The binder covers a patch of a bacterial acylphosphatase where a helix runs alongside strands of a β-sheet. This surface offers hydrophobic side chains, backbone groups free to form hydrogen bonds, and charges of both signs.

Target sequence: MRRCLKILVTGKVQAVGYRKYVQAQATQLDIEGTIQNINDGSVNILICGKSTNLDEFIDVLYKGTKGSKVENVLVEPLSQTKDFRGVFRIIGMGEE

Starting design, an 86-residue minibinder: QLPERIIYPLEEDESESEEERLEAVRETMRELKREYPNLEGQAFAVRSGGRFRLILFADTIRRLRRAGIDPEEVRERLRRRRRRRQ

Modelled complex:
Amino acid sequence: MRRCLKILVTGKVQAVGYRKYVQAQATQLDIEGTIQNINDGSVNILICGKSTNLDEFIDVLYKGTKGSKVENVLVEPLSQTKDFRGVFRIIGMGEE
Amino acid sequence: QLPERIIYPLEEDESESEEERLEAVRETMRELKREYPNLEGQAFAVRSGGRFRLILFADTIRRLRRAGIDPEEVRERLRRRRRRRQ
């Protein structure tokens, strides 16, 4: 079953290679969506994928990179299914 | 009436490192989803205020009930795990 989620990640998660790391992991897990740095230092993630792969993706978010320090991971369902055309994209400018 | 969501605290050992606590939560979630396959991709360990919690969304609660599973069974399963850790 396919499910879509909105995820907010807080902590030291910008300019530490986090978005590139997450993109690589999402691609391996056949998860489509977007990841975007937010001005308050958090990272916003929209994803859709197979239910079995979403559980592993949450673990990916907590693990992070050597430079990251994940404080909170907040998960909400998306009420509407989105079509990200099978790709996980980094949105916006900035450091990894 | 069914609640919009249910949130349960997950057991954490204050003496463990961050990495150990995360691994314990991961194992708890894997075991829970082995016992209740309907929770796969439907229930998540969120972290808020620095502590881990299990969240069940409204549609997840409905799925459990349609399968004849009382969400309280899920809570009781977590309580048994808590007793072992204390």

At the start, the binder's first helix meets target D55, D59 and Y62, its second strand pairs with the target backbone at V73, and its third strand reaches target Y62 and V75 to P77. All structures and binding outcomes here are computer predictions, and none has been measured. Each candidate is made from the working design, the best so far, and compared with it.

## Candidate 1

Q: What does G41D do in the loop before the binder's second strand?

A: Predicted binding is greatly reduced. The backbone of G41 hydrogen-bonds to target D55, whereas the variant has no reliable placement on the target. Aspartate probably crowds the loop and brings a negative charge too near D55. The starting design stays.

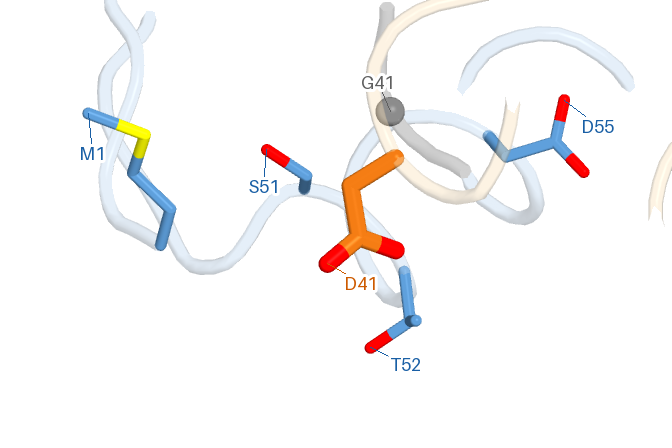
G41D near target S51, T52 and D55, with the old side chain in gray, the new one in orange and target residues in blue. The close-ups each come from a single predicted structure, whose polar contacts are dashed; only those that persist from model to model count as bonds in the text.

## Candidate 2

Q: How does I6L, in the binder's first strand, fare?

A: It gives a far better predicted binder and becomes the working design. Neither isoleucine nor leucine keeps a steady contact with the target, and binder Q42 loses its packing against target R3, so the contacts do not explain the gain. Moving the side-chain branch may alter how the binder's own fold settles.

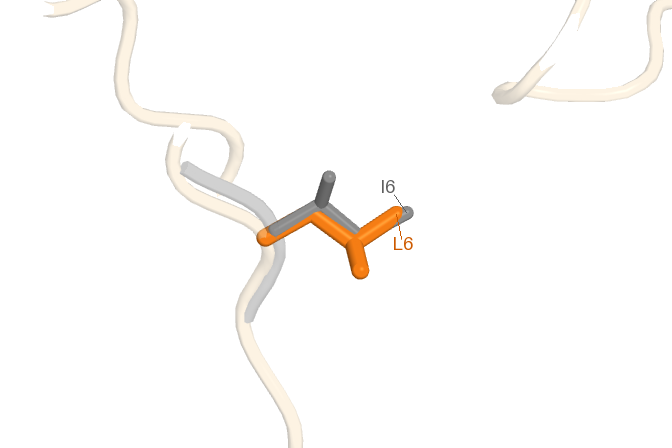
I6L, with no target residue close enough to be drawn.

## Candidate 3

Q: What follows from G41L/A43K/F57W, which changes the loop before the second strand along with the third strand?

A: The set is expected to hurt badly and is dropped. Beforehand, G41 bonds to target D55, A43 grazes it, and F57 rests on target V75, E76 and P77. Afterward, no dependable complex emerges. Every new side chain is larger, so crowding is plausible, though no single substitution can be blamed.

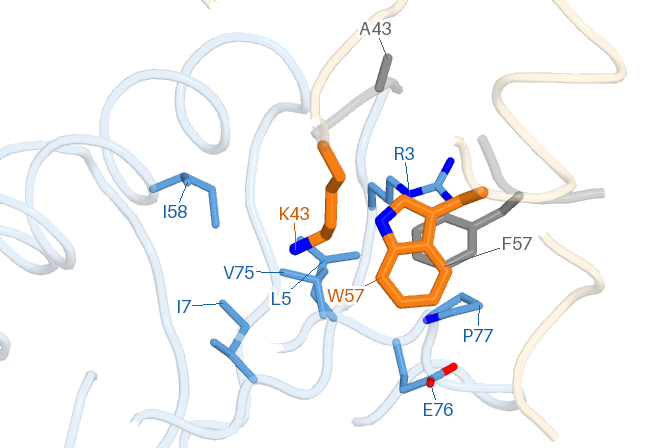
F57W and A43K laid onto the earlier design's pose, with target R3, L5, I58 and V75 to P77.

## Candidate 4

Q: What is the effect of R47K in the binder's second strand?

A: Predicted binding is sharply reduced, so arginine stays. Lysine preserves the positive charge, the backbone hydrogen bonds to target Y62 and V73, and the packing against Y62, and it adds contact with target E71. Nothing in these contacts accounts for the loss.

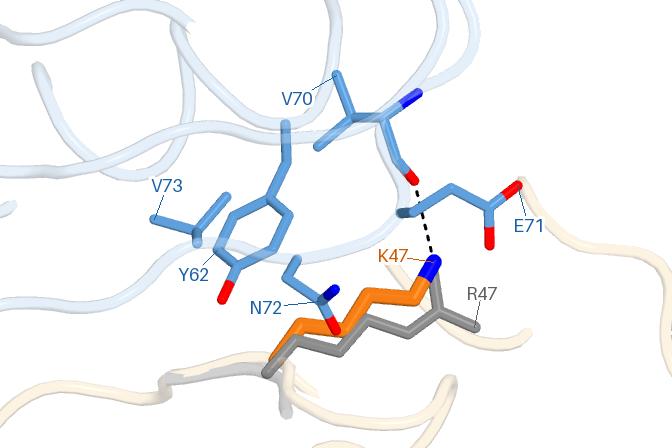
R47K beside target Y62 and V70 to V73.

## Candidate 5

Q: What happens with I55V in the binder's third strand?

A: Predicted binding is essentially unchanged, and the substitution is not kept. I55 only brushes target V75, and the shorter valine has no lasting target contact, while binder F44 gains contact with target L54. The missing methyl group seems to contribute little.

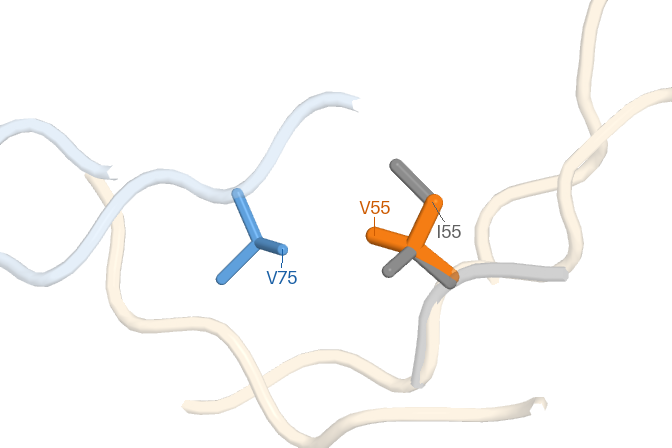
I55V near target V75.

## Candidate 6

Q: How does V25A/Q42N/A45L do, spanning the first helix, a loop and the second strand?

A: Predicted binding is improved, and all three substitutions join I6L in the working design. L45 keeps alanine's backbone hydrogen bond to target Y62 and now also lies against that residue, a natural partner for leucine. N42 bonds to target R3 as glutamine does, and position 25 has no steady target contact either way.

Elsewhere, binder G41 and F44 gain contact with target R3, and binder F57 with target L5. Binder R5 loses a salt bridge to target E76, while binder K33 and F44 lose packing against target D55 and I58, respectively. Fuller coverage of Y62 may help, but the credit belongs to the set.

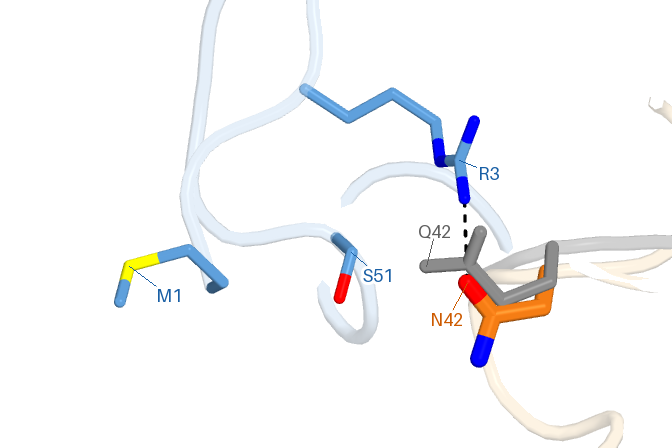
Q42N with target M1, R3 and S51.

## Candidate 7

Q: What does the second-strand substitution R47K do in this new working design?

A: This time predicted binding is about unchanged, and R47 stays. Lysine retains the backbone bonds to target Y62 and V73 and the packing against Y62. It trades arginine's hydrogen bond to the target E71 backbone and contact with N72 for packing against E71, and binder G50 loses its bond to N72. Set beside candidate 4, this suggests that lysine's cost depends on the surrounding sequence.

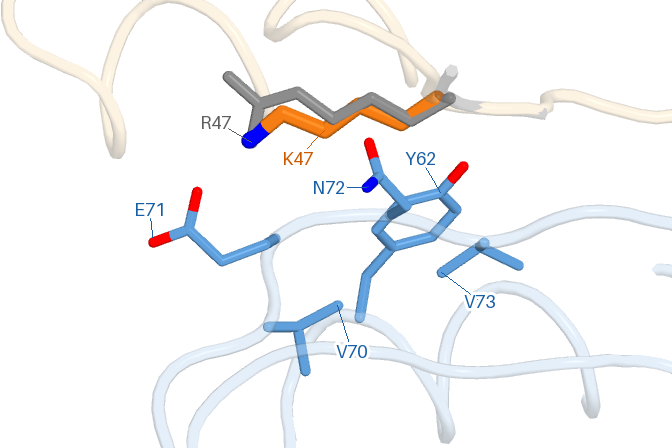
R47K with target Y62, E71, N72 and V73.

## Candidate 8

Q: What comes of E40L/V46R/F52M, in a loop and the second and third strands?

A: It is a much poorer predicted binder and is set aside. E40, V46 and F52 normally sit against target T52, V75 and Y62, respectively, but the variant cannot be placed with confidence. A long, charged arginine facing hydrophobic V75 is one possible cause, and losing the aromatic ring beside Y62 is another.

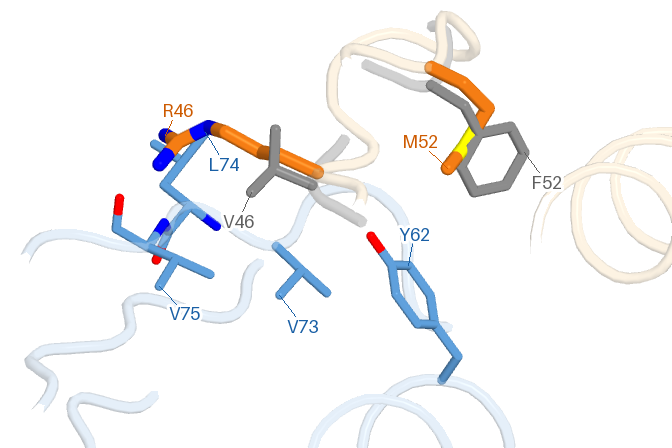
V46R and F52M laid onto the earlier design's pose, with target Y62 and V73 to V75.

## Candidate 9

Q: And R5K/E40I/L45P, in the first strand, a loop and the second strand?

A: Predicted binding is greatly reduced, and the working design stands. Beforehand, R5 skims target E76 and P77, E40 meets T52, and L45 bonds to and leans on Y62. The variant finds no convincing binding position. Proline is a likely culprit because it lacks a backbone NH and distorts strands, but it is not tested alone.

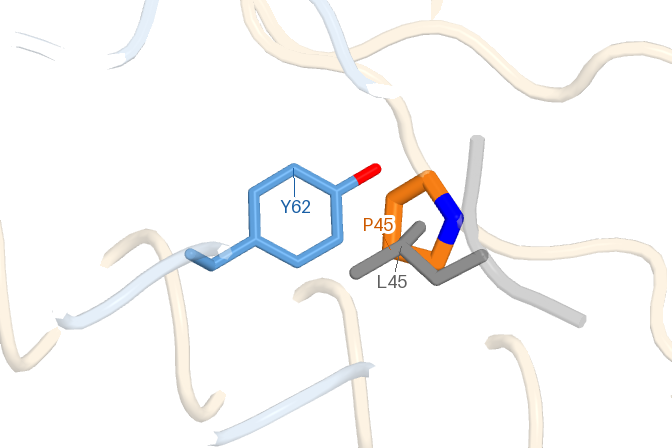
L45P beside target Y62.

## Candidate 10

Q: What does E12V do in the loop after the binder's first strand?

A: It is expected to hurt, so E12 stays. Neither residue engages the target steadily, although binder G50 loses its backbone bond to target N72. The contacts give no direct explanation. Valine may suit this polar loop less well than glutamate does.

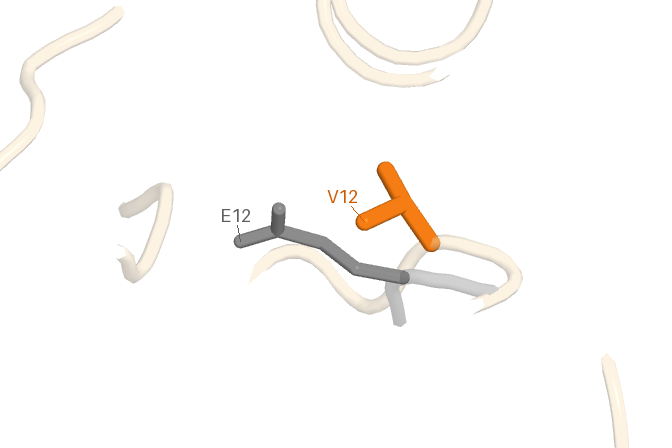
E12V, with no target residue near enough to appear.

## Candidate 11

Q: How does K33W/L45P/R47I, in the first helix and second strand, turn out?

A: It is a far poorer predicted binder and is discarded. No trustworthy complex is modelled. Tryptophan cannot reproduce K33's salt bridge to target D55, and the other substitutions alter the segment that bonds to target Y62, E71 and V73. Proline may again disturb the strand, but the effects cannot be separated.

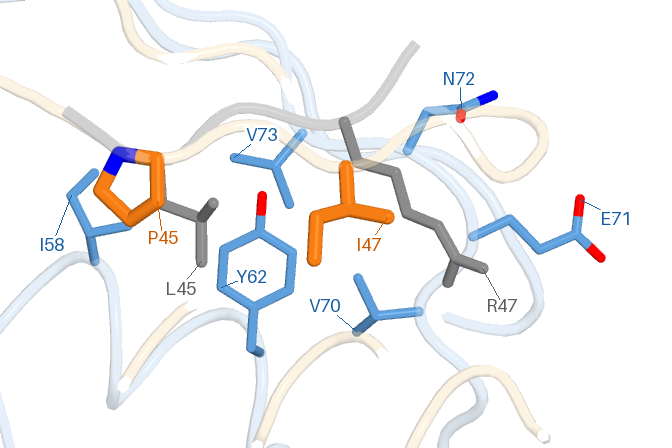
R47I and L45P laid onto the earlier design's pose, with target I58, Y62 and V70 to V73.

## Candidate 12

Q: What is the result of F52L in the binder's third strand?

A: Predicted binding is strongly reduced, and F52 is retained. Phenylalanine lies against target Y62, whereas leucine hardly reaches it. Both are hydrophobic, so the ring's reach and flat face are probably what suit the tyrosine.

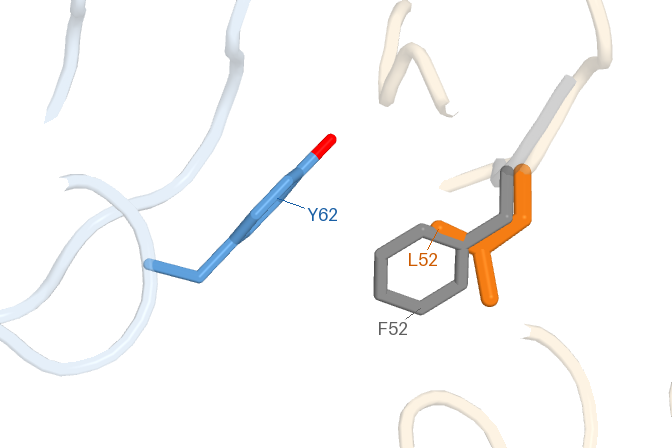
F52L next to target Y62.

## Candidate 13

Q: What about E40R/A43V/R47Q, in the second strand and the loop leading to it?

A: The combination is expected to hurt greatly and is not adopted. R40 removes a negative charge near target D55 but gives up close packing against T52, and position 43 still only grazes D55. Q47 keeps arginine's hydrogen bonds while its packing shifts from target N72 to E71, and binder G50 loses its bond to N72. These modest changes do not clearly explain so large a drop.

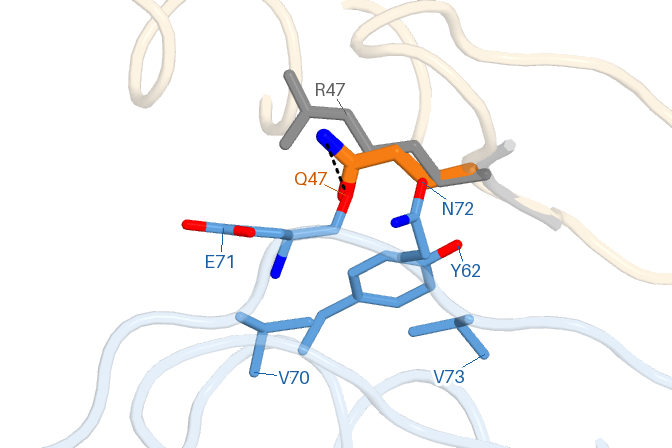
R47Q among target Y62 and V70 to V73.

## Candidate 14

Q: How does the design respond to F44E in its second strand?

A: Predicted binding is severely reduced, so F44 stays. Its ring nestles against target R3, L5 and L54, and with glutamate there the binder has no reliable placement. Burying a carboxylate beside leucines likely costs more than any attraction to R3 could repay.

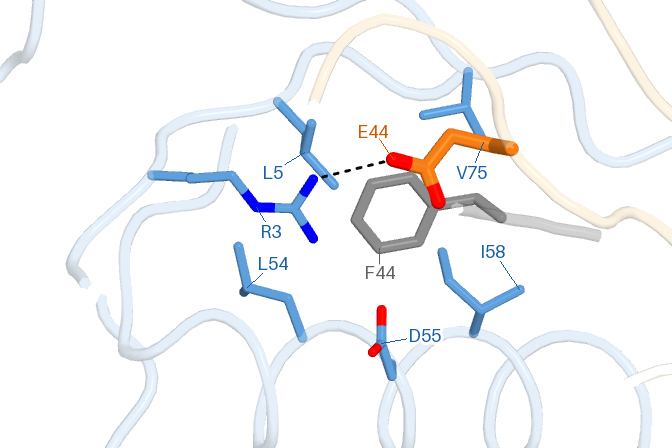
F44E with target R3, L5, L54, D55, I58 and V75.

## Candidate 15

Q: What does E40D/F57Q/T60I do across a loop, the third strand and the second helix?

A: It makes a much poorer predicted binder and is dropped. In the working design, E40 contacts target T52, F57 covers L5, E76 and P77, and T60 just reaches R3. The variant's position on the target is uncertain. Polar glutamine may be a poor substitute for a ring lying on leucine and proline, though the other substitutions could contribute.

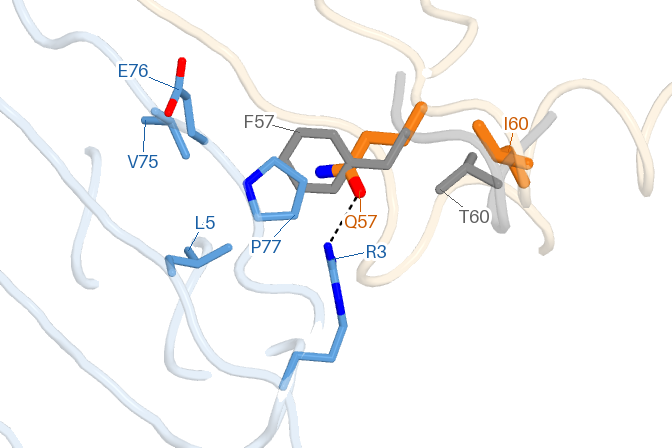
F57Q and T60I with target R3, L5 and V75 to P77.

## Candidate 16

Q: Where does F52K/F57N/D59L, in the third strand and second helix, lead?

A: Predicted binding is greatly reduced, and nothing is carried forward. The set removes the rings facing target Y62 and the L5, E76 and P77 patch, along with binder D59's salt bridge to target R3. No credible complex results, plausibly because polar groups now face nonpolar surfaces while leucine faces a charge.

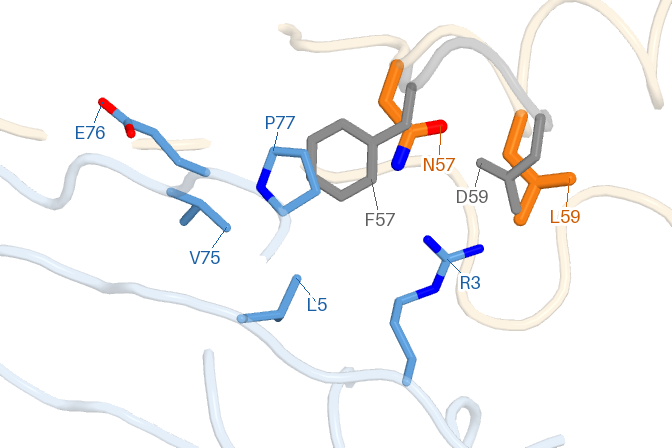
F57N and D59L laid onto the earlier design's pose, with target R3, L5 and V75 to P77.

## Candidate 17

Q: How does R47K/S48K/F52Y, in the second and third strands, compare?

A: Predicted binding is roughly level, so the working design stays. K47 behaves as in candidate 7, and binder G50 again loses its bond to target N72. K48 rests on target L74, which serine only brushes, and Y52 maintains the packing against target Y62. Tyrosine thus appears acceptable here, at least alongside these other substitutions.

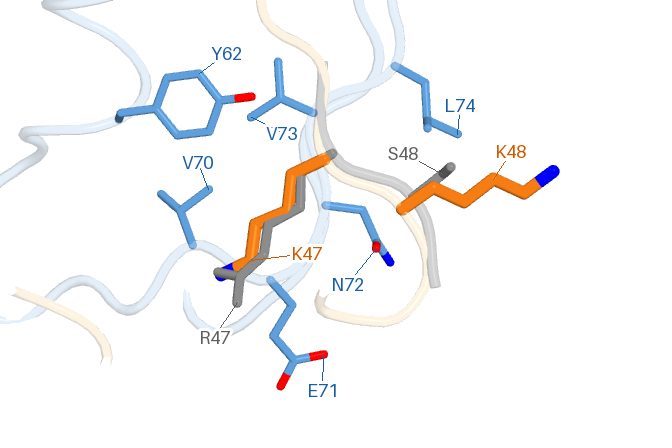
R47K and S48K with target Y62 and V70 to L74.

## Candidate 18

Q: What happens with G50N, in the turn between the second and third strands?

A: Predicted binding is about the same, and glycine remains. The backbone bond from G50 to target N72 gives way to glancing contact with E71 and N72, while binder K33 regains packing against target D55. Either the bond matters little or the regained contact offsets it.

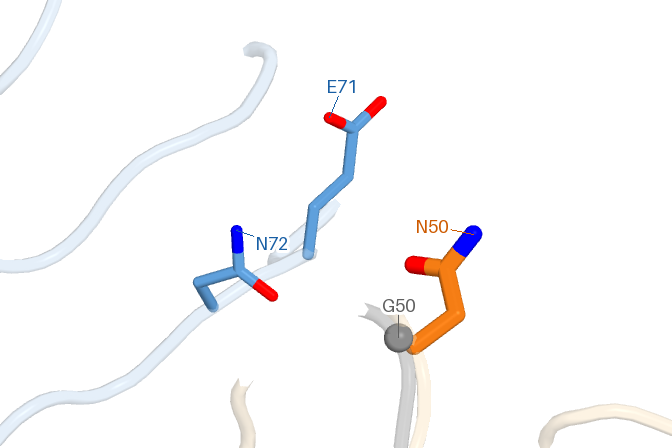
G50N near target E71 and N72.

## Candidate 19

Q: What is the effect of E40V/G50D/F52L, in two loops and the third strand?

A: Predicted binding is reduced, and the set is not kept. V40 still meets target T52 without placing a negative charge near D55, but D50 has no steady target contact and L52 scarcely meets target Y62. Binder K33 gains packing against target D55, and binder F44 against target I58 and V75. The drop is smaller than with F52L alone, so the other substitutions may partly compensate.

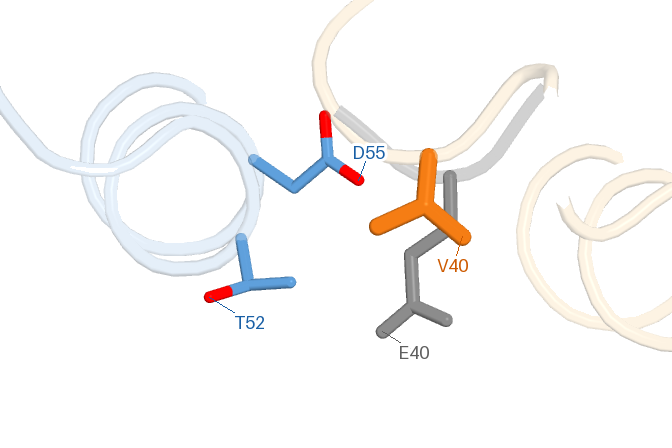
E40V beside target T52 and D55.

## The resulting design

The best design overall is candidate 6, which carries I6L/V25A/Q42N/A45L. It is a far better predicted binder than the start, and its interface is modelled with confidence.

Final sequence: QLPERLIYPLEEDESESEEERLEAARETMRELKREYPNLEGNAFLVRSGGRFRLILFADTIRRLRRAGIDPEEVRERLRRRRRRRQ

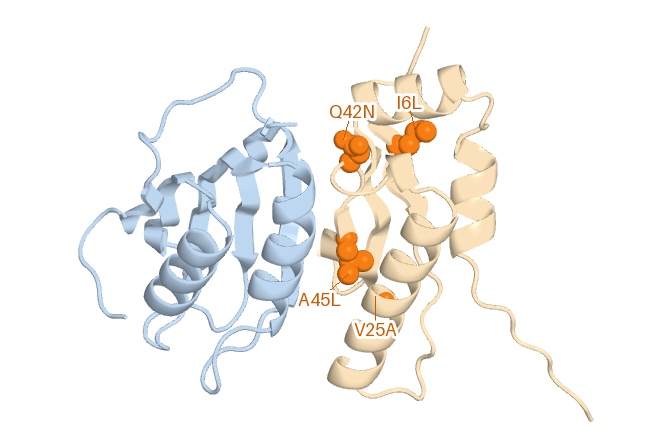
The whole final complex, with the target in pale blue, the binder in pale orange and the side chains that differ from the start as orange spheres.

## What this target wants

The predictions favor a binder strand that hydrogen-bonds through its backbone to target Y62 and V73, surrounded by hydrophobic side chains. Binder F44 covers target L5 and L54, and an aromatic ring at binder position 52 meets target Y62, joined by binder L22 and L45. Single substitutions support the importance of both rings. Binder V46 against target V75 and binder F57 against target L5 and P77 also look worth keeping, though they are changed only in combinations. Arginine is the safest choice at binder position 47, since lysine is tolerated in one background and costly in another.

Around this core, the favored design matches charges, pairing binder R26 with target D59, binder K33 with target D55, and binder D59 with target R3. Binder G41 bonds to target R3 and D55 through its backbone, and binder N42 also bonds to R3. Positions without steady target contact count too, with leucine favored over isoleucine at binder position 6 and glutamate over valine at 12.

The predictions argue against an acidic residue at binder position 41 or 44 and against leucine at 52. With less certainty, because the evidence comes from combinations, they also disfavor bulk at 41, proline at 45, arginine at 46 and a polar side chain at 57.